The target is a DUF4404 domain-containing protein from Oceanospirillaceae: MPETAIKEQLQALHQALGEHPELDNETKQLMQQVAQDIENMEQGDASDIAAGLKEQVIHFDNDHPTLAAVVRQIIDTLGRIGV

The starting binder was a nanobody, numbered here sequentially rather than by an antibody scheme: EVQLVESGGGVVQPGGSLRLSCAASGFTYIPESMDWYRQAAGIERELIASIRSSGSAHYVDSVKGRFTISRDNSENTMYLQMNSLRAEDTGLYYCTAYAKSDSDGGGSRFRFYWGQGTLVTVSS

Modelled complex:
Amino acid sequence: MPETAIKEQLQALHQALGEHPELDNETKQLMQQVAQDIENMEQGDASDIAAGLKEQVIHFDNDHPTLAAVVRQIIDTLGRIGV
Amino acid sequence: EVQLVESGGGVVQPGGSLRLSCAASGFTYIPESMDWYRQAAGIERELIASIRSSGSAHYVDSVKGRFTISRDNSENTMYLQMNSLRAEDTGLYYCTAYAKSDSDGGGSRFRFYWGQGTLVTVSS
Repeated sequence: MPETAIKEQLQALHQALGEHPELDNETKQLMQQVAQDIENMEQGDASDIAAGLKEQVIHFDNDHPTLAAVVRQIIDTLGRIGV
Repeated sequence: EVQLVESGGGVVQPGGSLRLSCAASGFTYIPESMDWYRQAAGIERELIASIRSSGSAHYVDSVKGRFTISRDNSENTMYLQMNSLRAEDTGLYYCTAYAKSDSDGGGSRFRFYWGQGTLVTVSS
């Protein structure tokens, strides 16, 4: 159940990244690497990934609120997996 | 193997300054980003500043204009210059790092690392 939700949320993330060509390359590369880490994560990884995403959102939430919303959904799902 | 060691905490009067350091060691790759968190007694840890390997920095409003985060990628060290300190800045200051790890044999993935903290007390 949570793995299915996270895969759908990763698809939304990839789509959002493709729709924002004006994003800085550092943010794009980080989000792409984080998506890969989520696809390959093991038990216990979710809290680390969520913590990293929380700090990354502050770098783009003002300029890219749609992307921030997608990333916040992923953070939420990871928090439930880590419980 | 991987360590984050904070230093520079201490007791200072209101209006004073402190400079915190965080030495990162044991990383195969320099951390993609490093942060400072603080925790006052009875309160949850809060992110106060973040810096990426590019030097791009972000601050929360309560410290903006008073604190400056920086990093030296060649020394793998992060700093927090804290000016105009206030009583509400009192707390335990943690260094964090978001960095790739070589710990699995198949490839690197990002991990989030915490230091042990350094205590800052702003008291007259």

The site was mostly helical and rich in acidic residues. The binder's CDR1 and CDR2 loops faced target Glu26, Gln56 and His59, while CDR3 reached across target Leu30 and Gly52 toward Asp37 and Asp45. All structures and effects on binding described here were computed, and none was measured in an experiment.

Trial 1 changed binder Arg52 to Tyr and Phe112 to Met, and the variant ranked lower than the start. Arg52 had formed salt bridges with target Asp24 and Glu26, while Phe112 had rested against target Ala51 and Gly52. The variant could not be placed reliably, so its contacts were unknown.

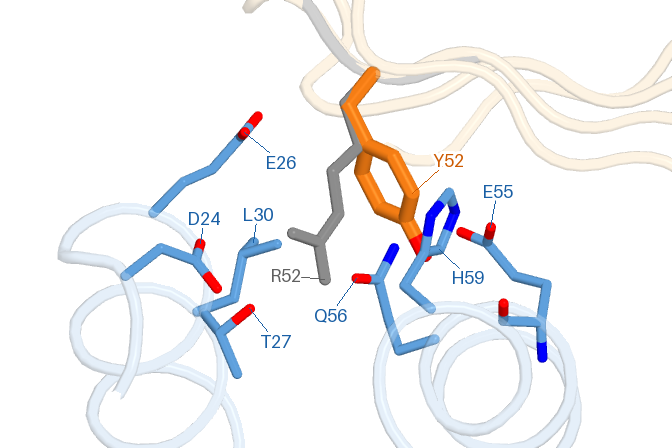
Arg52 to Tyr, overlaid on the earlier pose, with the old side chain gray, the new one orange, and target residues including Asp24, Glu26 and Gln56 blue. Throughout, dashed lines are the polar contacts of just the one model drawn; the text counts only contacts that most of the models share.

Trial 2 paired Arg52 to Tyr with Tyr98 to Lys, and predicted affinity fell. Besides removing the arginine, this put a charge where a CDR3 ring had covered target Val34 and Gly52. Either change could have been costly, and no dependable pose emerged.

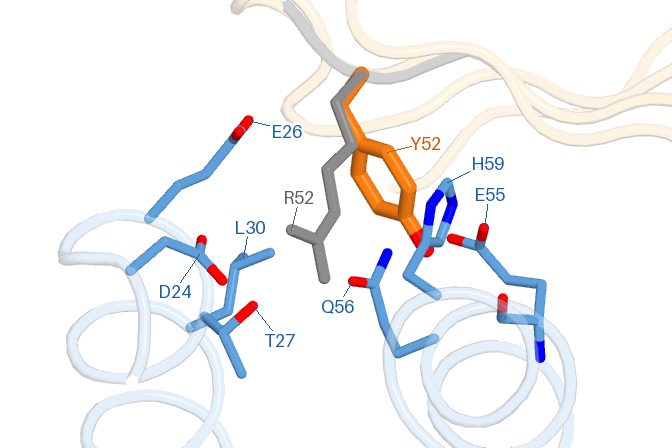
Arg52 to Tyr, overlaid on the earlier pose near target Asp24, Glu26 and His59.

In trial 3, Phe112 to Asn gave a large predicted gain. Packing against target Ala51 and Gly52 gave way to hydrogen bonds with the side chain and backbone of target Asp48. A compact amide apparently suited this spot better than a bulky ring, even though binder Ser33 and Ser50 lost their hydrogen bonds to target Glu55. This variant became the working design, the basis for subsequent mutations and comparisons.

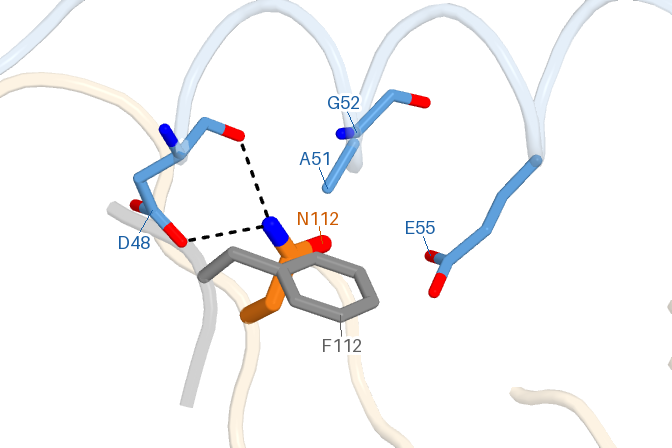
Phe112 to Asn beside target Asp48, Ala51 and Gly52.

Trial 4 combined Glu32 to Tyr with Phe110 to Tyr and ranked far lower. Tyr32 lay against target Glu26, Leu30 and Gln56, and Tyr110 kept the old ring's packing but lost its backbone hydrogen bond to target Asp37. Binder Arg52 also lost its links to target Glu26 and Gln56, which may explain the drop, though neither mutation could be singled out.

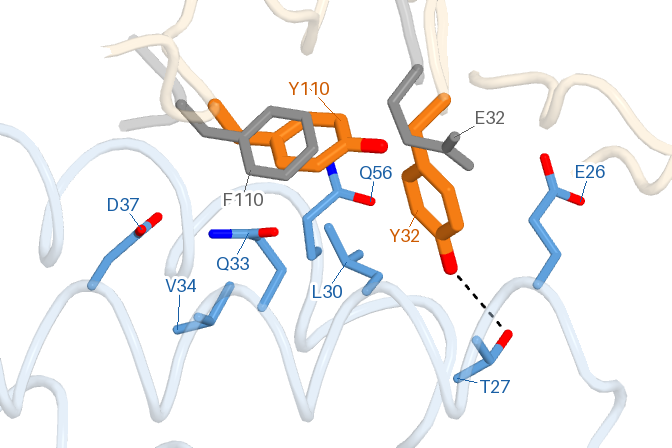
Glu32 to Tyr and Phe110 to Tyr, with target Glu26, Leu30, Gln33 and Asp37.

Asp35 to Tyr, in trial 5, brought a large predicted loss. This CDR1 aspartate sat near target Glu55, so removing it might have eased repulsion. However, the variant had no reliable pose; perhaps there was too little room for a ring.

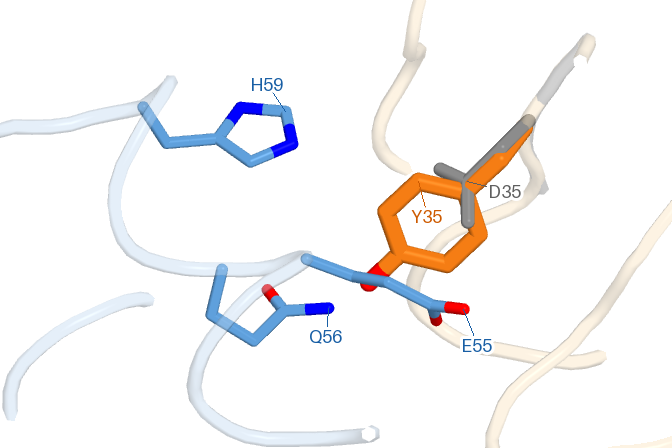
Asp35 to Tyr, overlaid on the earlier pose near target Glu55, Gln56 and His59.

Trial 6 changed Gly107 to Tyr, and predicted affinity rose. The CDR3 glycine had made no lasting contact, whereas tyrosine lay along target Gln36, Asp37 and Asn40 and hydrogen-bonded to both the side chain and backbone of Asp37. It probably helped by extending the interface along this helix. Tyr107 joined the working design.

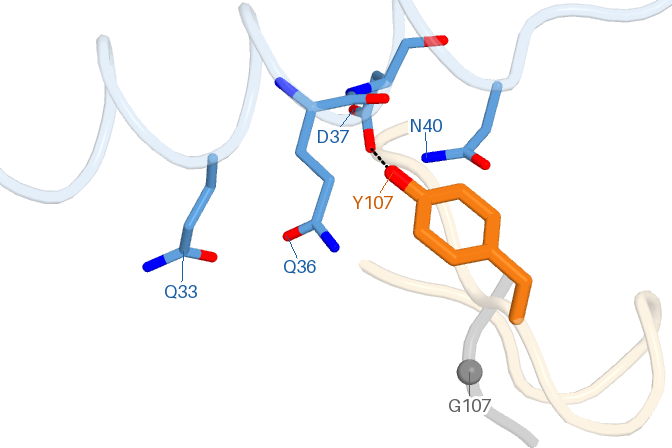
Gly107 to Tyr beside target Gln36, Asp37 and Asn40.

With Tyr107 to Asn, trial 7 ranked lower. Asparagine kept none of the ring's steady contacts with target Gln36, Asp37 and Asn40, suggesting that a polar group was not enough without tyrosine's reach and broad face.

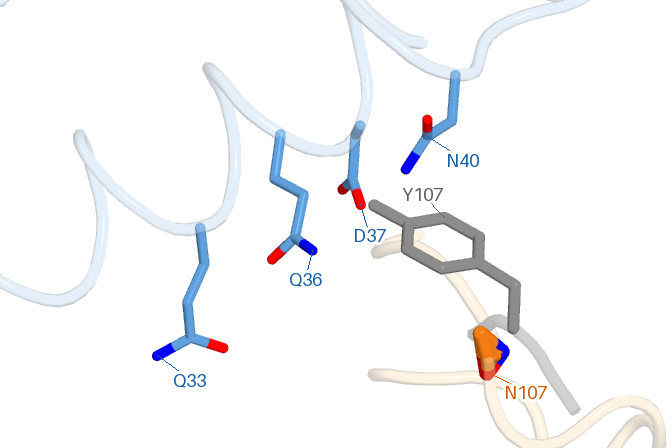
Tyr107 to Asn beside target Gln36, Asp37 and Asn40.

Trial 8 made Arg52 to Tyr alone, and predicted affinity fell sharply. The CDR2 arginine had paired with target Glu26, hydrogen-bonded to Thr27 and Gln56, and leaned on His59. Tyrosine offers neither the positive charge nor as many hydrogen-bond donors, a likely reason the variant found no convincing pose. This mutation could therefore have accounted for the losses in trials 1 and 2.

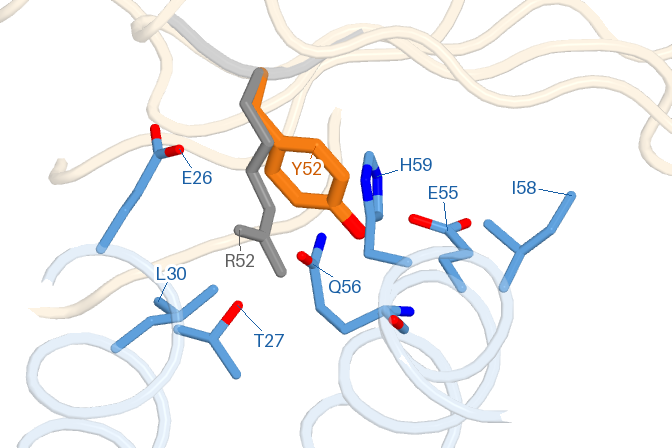
Arg52 to Tyr, overlaid on the earlier pose among target Glu26, Thr27, Gln56 and His59.

In trial 9, Asn112 to Gln produced a large predicted loss. The amide, now one methylene farther out, bonded to target Glu55 instead of Asp48, and binder Arg109 also stopped packing against that aspartate. Length seemed to matter even with the functional group unchanged.

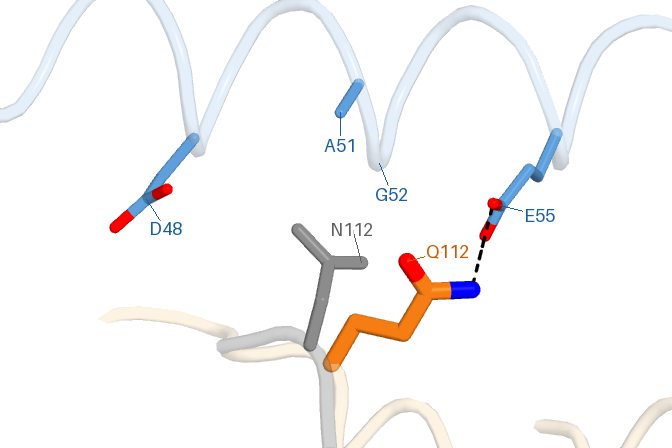
Asn112 to Gln, with target Asp48 and Glu55.

Trial 10, Glu32 to Arg, left the ranking about the same. Arginine removed a like-charge pairing with target Glu26, stayed against Leu30 and added a hydrogen bond to Gln33. These favorable-looking contacts did not explain the flat result, and the working design kept Glu32.

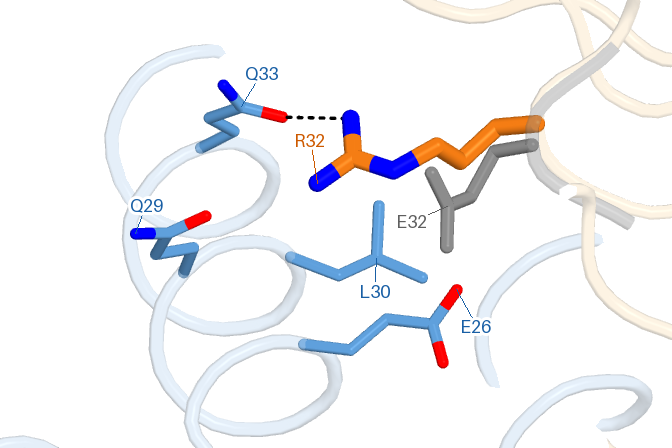
Glu32 to Arg near target Glu26, Leu30 and Gln33.

Trial 11 changed Arg111 to Tyr and ranked far lower. Both side chains only grazed target Asp48, so direct contacts explained little. The effect may have been indirect, through the loss of positive charge near an acidic surface or through shifts elsewhere, such as binder Arg52 losing its hydrogen bond to target Gln56.

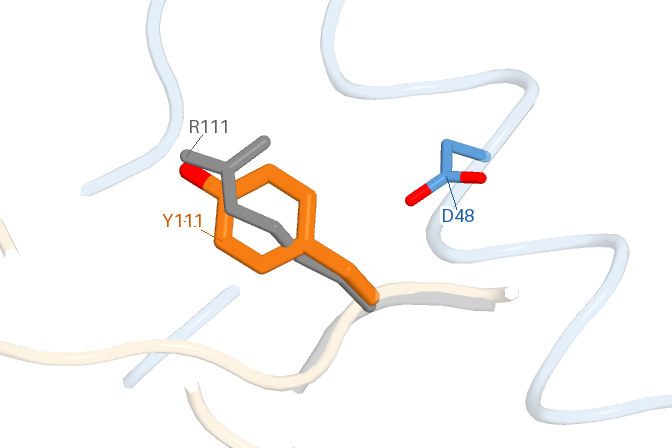
Arg111 to Tyr near target Asp48.

With Ser33 to Asn in trial 12, predicted affinity fell steeply. This CDR1 position switched its hydrogen bond from target Gln56 to His59, and binder Arg52 lost its salt bridge to target Glu26. The larger side chain may have disturbed the neighboring CDR2 contacts.

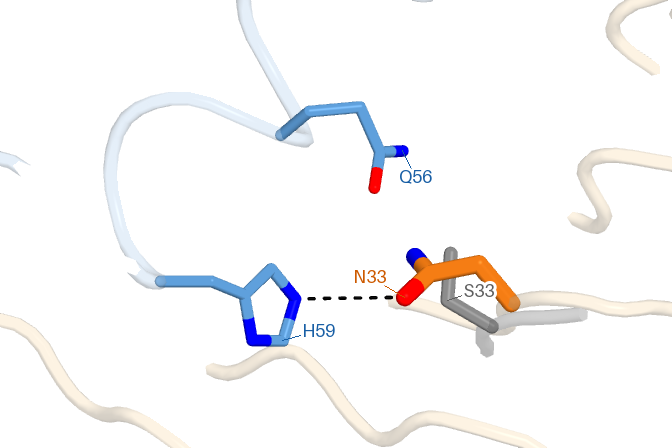
Ser33 to Asn beside target Gln56 and His59.

Arg109 to Phe, in trial 13, caused a large predicted loss. The ring touched the same target residues as the arginine, namely Asp37, Asp45, Asp48 and Ile49, but could not form the salt bridges to Asp45 and Asp48. New salt bridges from binder Lys100 and Arg111 apparently did not make up for a nonpolar group in this acidic patch.

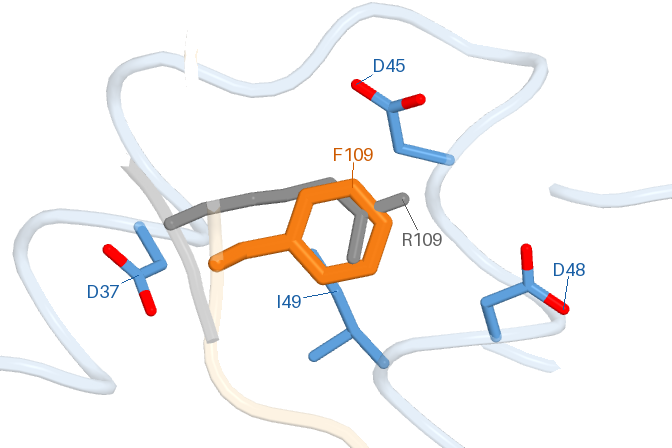
Arg109 to Phe among target Asp37, Asp45, Asp48 and Ile49.

Trial 14 joined Ser50 to Tyr with Tyr107 to Leu, and the pair ranked far lower. Tyr50 still touched target His59, now bonding to its backbone, while Leu107 made no steady contact. Binder Arg52 also lost its bond to target Gln56. Removing the ring at 107 plausibly contributed, as in trial 7, but the two effects were not separated.

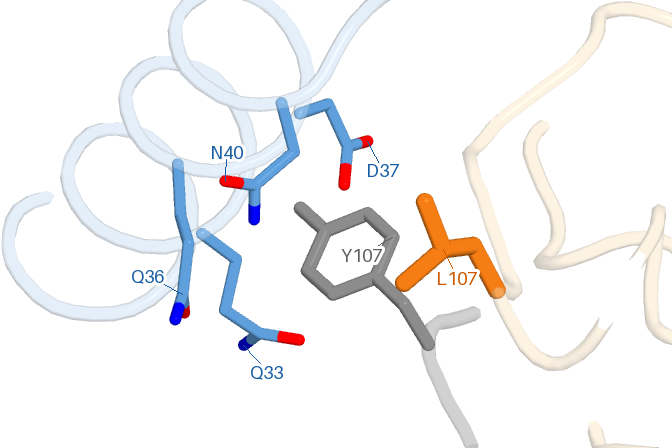
Tyr107 to Leu beside target Gln36, Asp37 and Asn40.

Trial 15 combined Ser53 to Arg with Phe110 to Leu and ranked higher. Ser53 had scarcely reached target Glu26; Arg53 hydrogen-bonded to it through its own backbone, without a salt bridge. Leu110 gave up target Leu30 but kept the contacts with Gln33 and Asp37. Meanwhile, binder Arg52 picked up target Leu30 and regained a salt bridge to Asp24. The pair may have seated CDR2 better, and both mutations entered the working design.

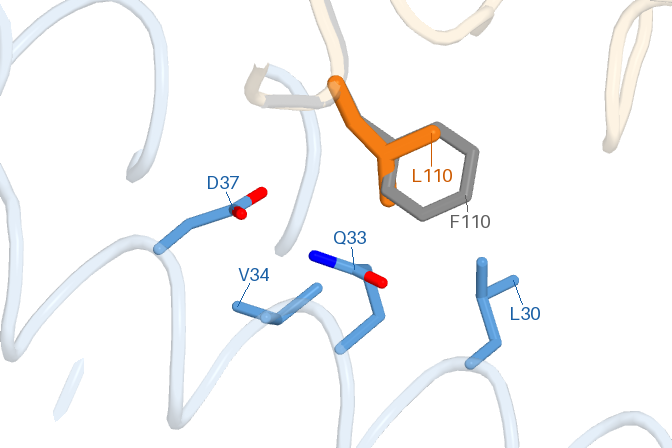
Phe110 to Leu near target Leu30, Gln33 and Asp37.

In trial 16, Arg109 to Tyr lowered predicted affinity. Tyrosine preserved the packing but replaced the salt bridges to target Asp45 and Asp48 with hydrogen bonds. Together with the phenylalanine result, this suggested that the patch favored a positive charge, for which a hydroxyl was an incomplete substitute.

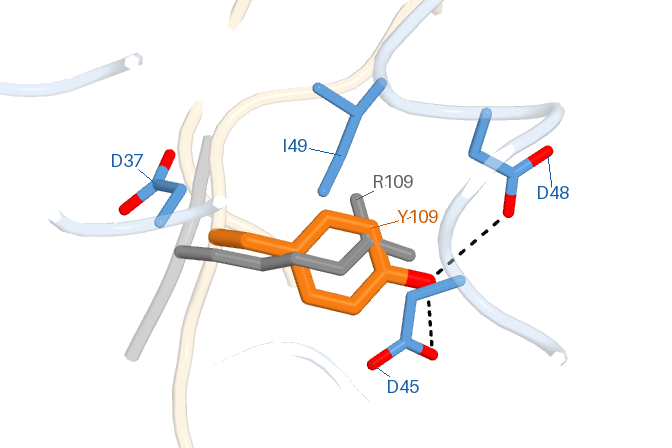
Arg109 to Tyr among target Asp37, Asp45, Asp48 and Ile49.

Trial 17 made Leu110 to Tyr and Asn112 to Val, with essentially no change in predicted affinity. Tyr110 reached target Leu30 and kept the backbone bond to Asp37, while Val112 left target Asp48 to rest against Glu55. The effects may have cancelled, or compactness at 112 may have mattered more than its hydrogen bonds. Neither mutation was kept.

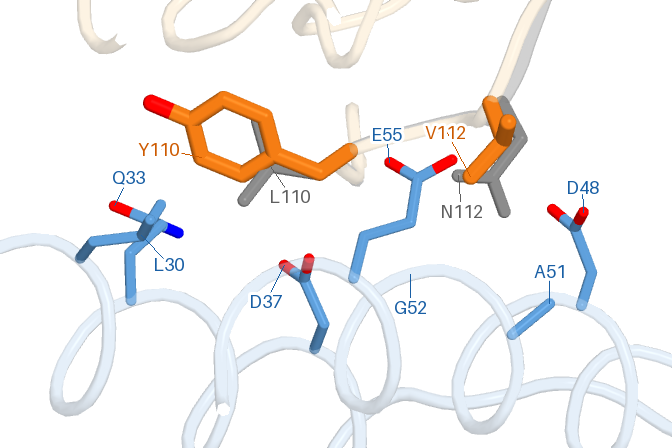
Leu110 to Tyr and Asn112 to Val, with target Leu30, Asp37, Asp48 and Glu55.

Trial 18 paired Glu32 to Ile with Ser33 to Gln and gave a large predicted loss. Ile32 lay against target Glu26, Gln29 and Leu30, but the new glutamine lost serine's hydrogen bond to target Gln56, and binder Tyr37 came away from target Glu55. This fitted a preference for a small residue at binder position 33, although the isoleucine could also have contributed.

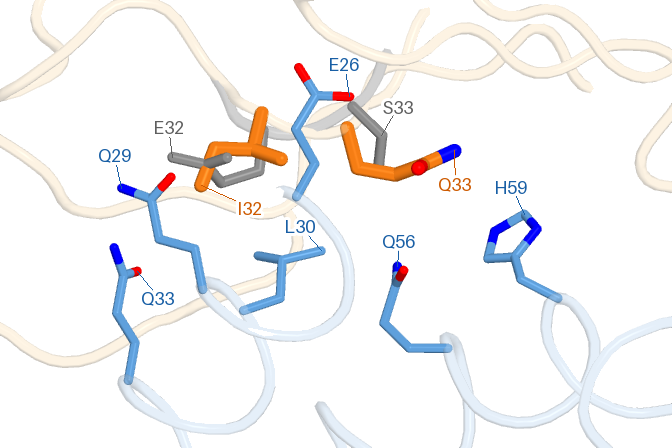
Glu32 to Ile and Ser33 to Gln, with the old binder overlaid on the new pose near target Glu26, Leu30, Gln56 and His59.

The best design overall came from trial 15 and carried Ser53 to Arg, Gly107 to Tyr, Phe110 to Leu and Phe112 to Asn. It ranked far higher than the start, and its interface was predicted with confidence.

Its sequence was: EVQLVESGGGVVQPGGSLRLSCAASGFTYIPESMDWYRQAAGIERELIASIRRSGSAHYVDSVKGRFTISRDNSENTMYLQMNSLRAEDTGLYYCTAYAKSDSDGGYSRLRNYWGQGTLVTVSS

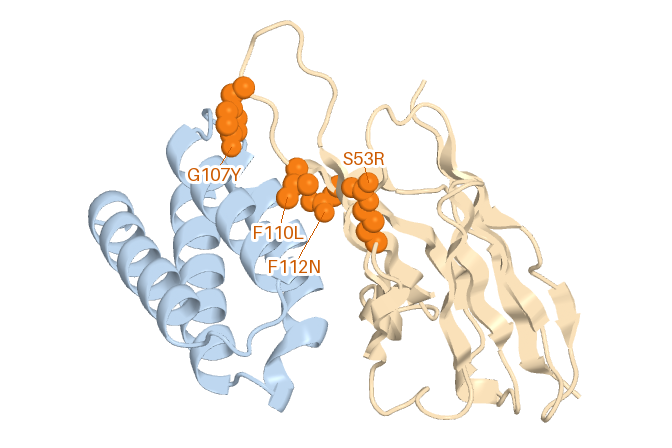
The whole final complex, with the target pale blue, the binder pale orange and the side chains that differ from the start as orange spheres.

Against this target, the predictions favored an arginine at each of two acidic patches: binder Arg52 by target Asp24 and Glu26, and binder Arg109 by target Asp45 and Asp48. They also favored tyrosine at binder position 107 along the helix around target Asp37, a compact residue at 112, with asparagine best supported, and a small serine at 33 facing target Gln56. Arg53 and Leu110 were supported only as a pair, and binder positions 32 and 110 allowed some variety, depending on the accompanying mutations. The predictions argued against aromatic replacements for binder Asp35, Arg52, Arg109 or Arg111, against longer side chains at 33 or 112, and against giving up the ring at 107.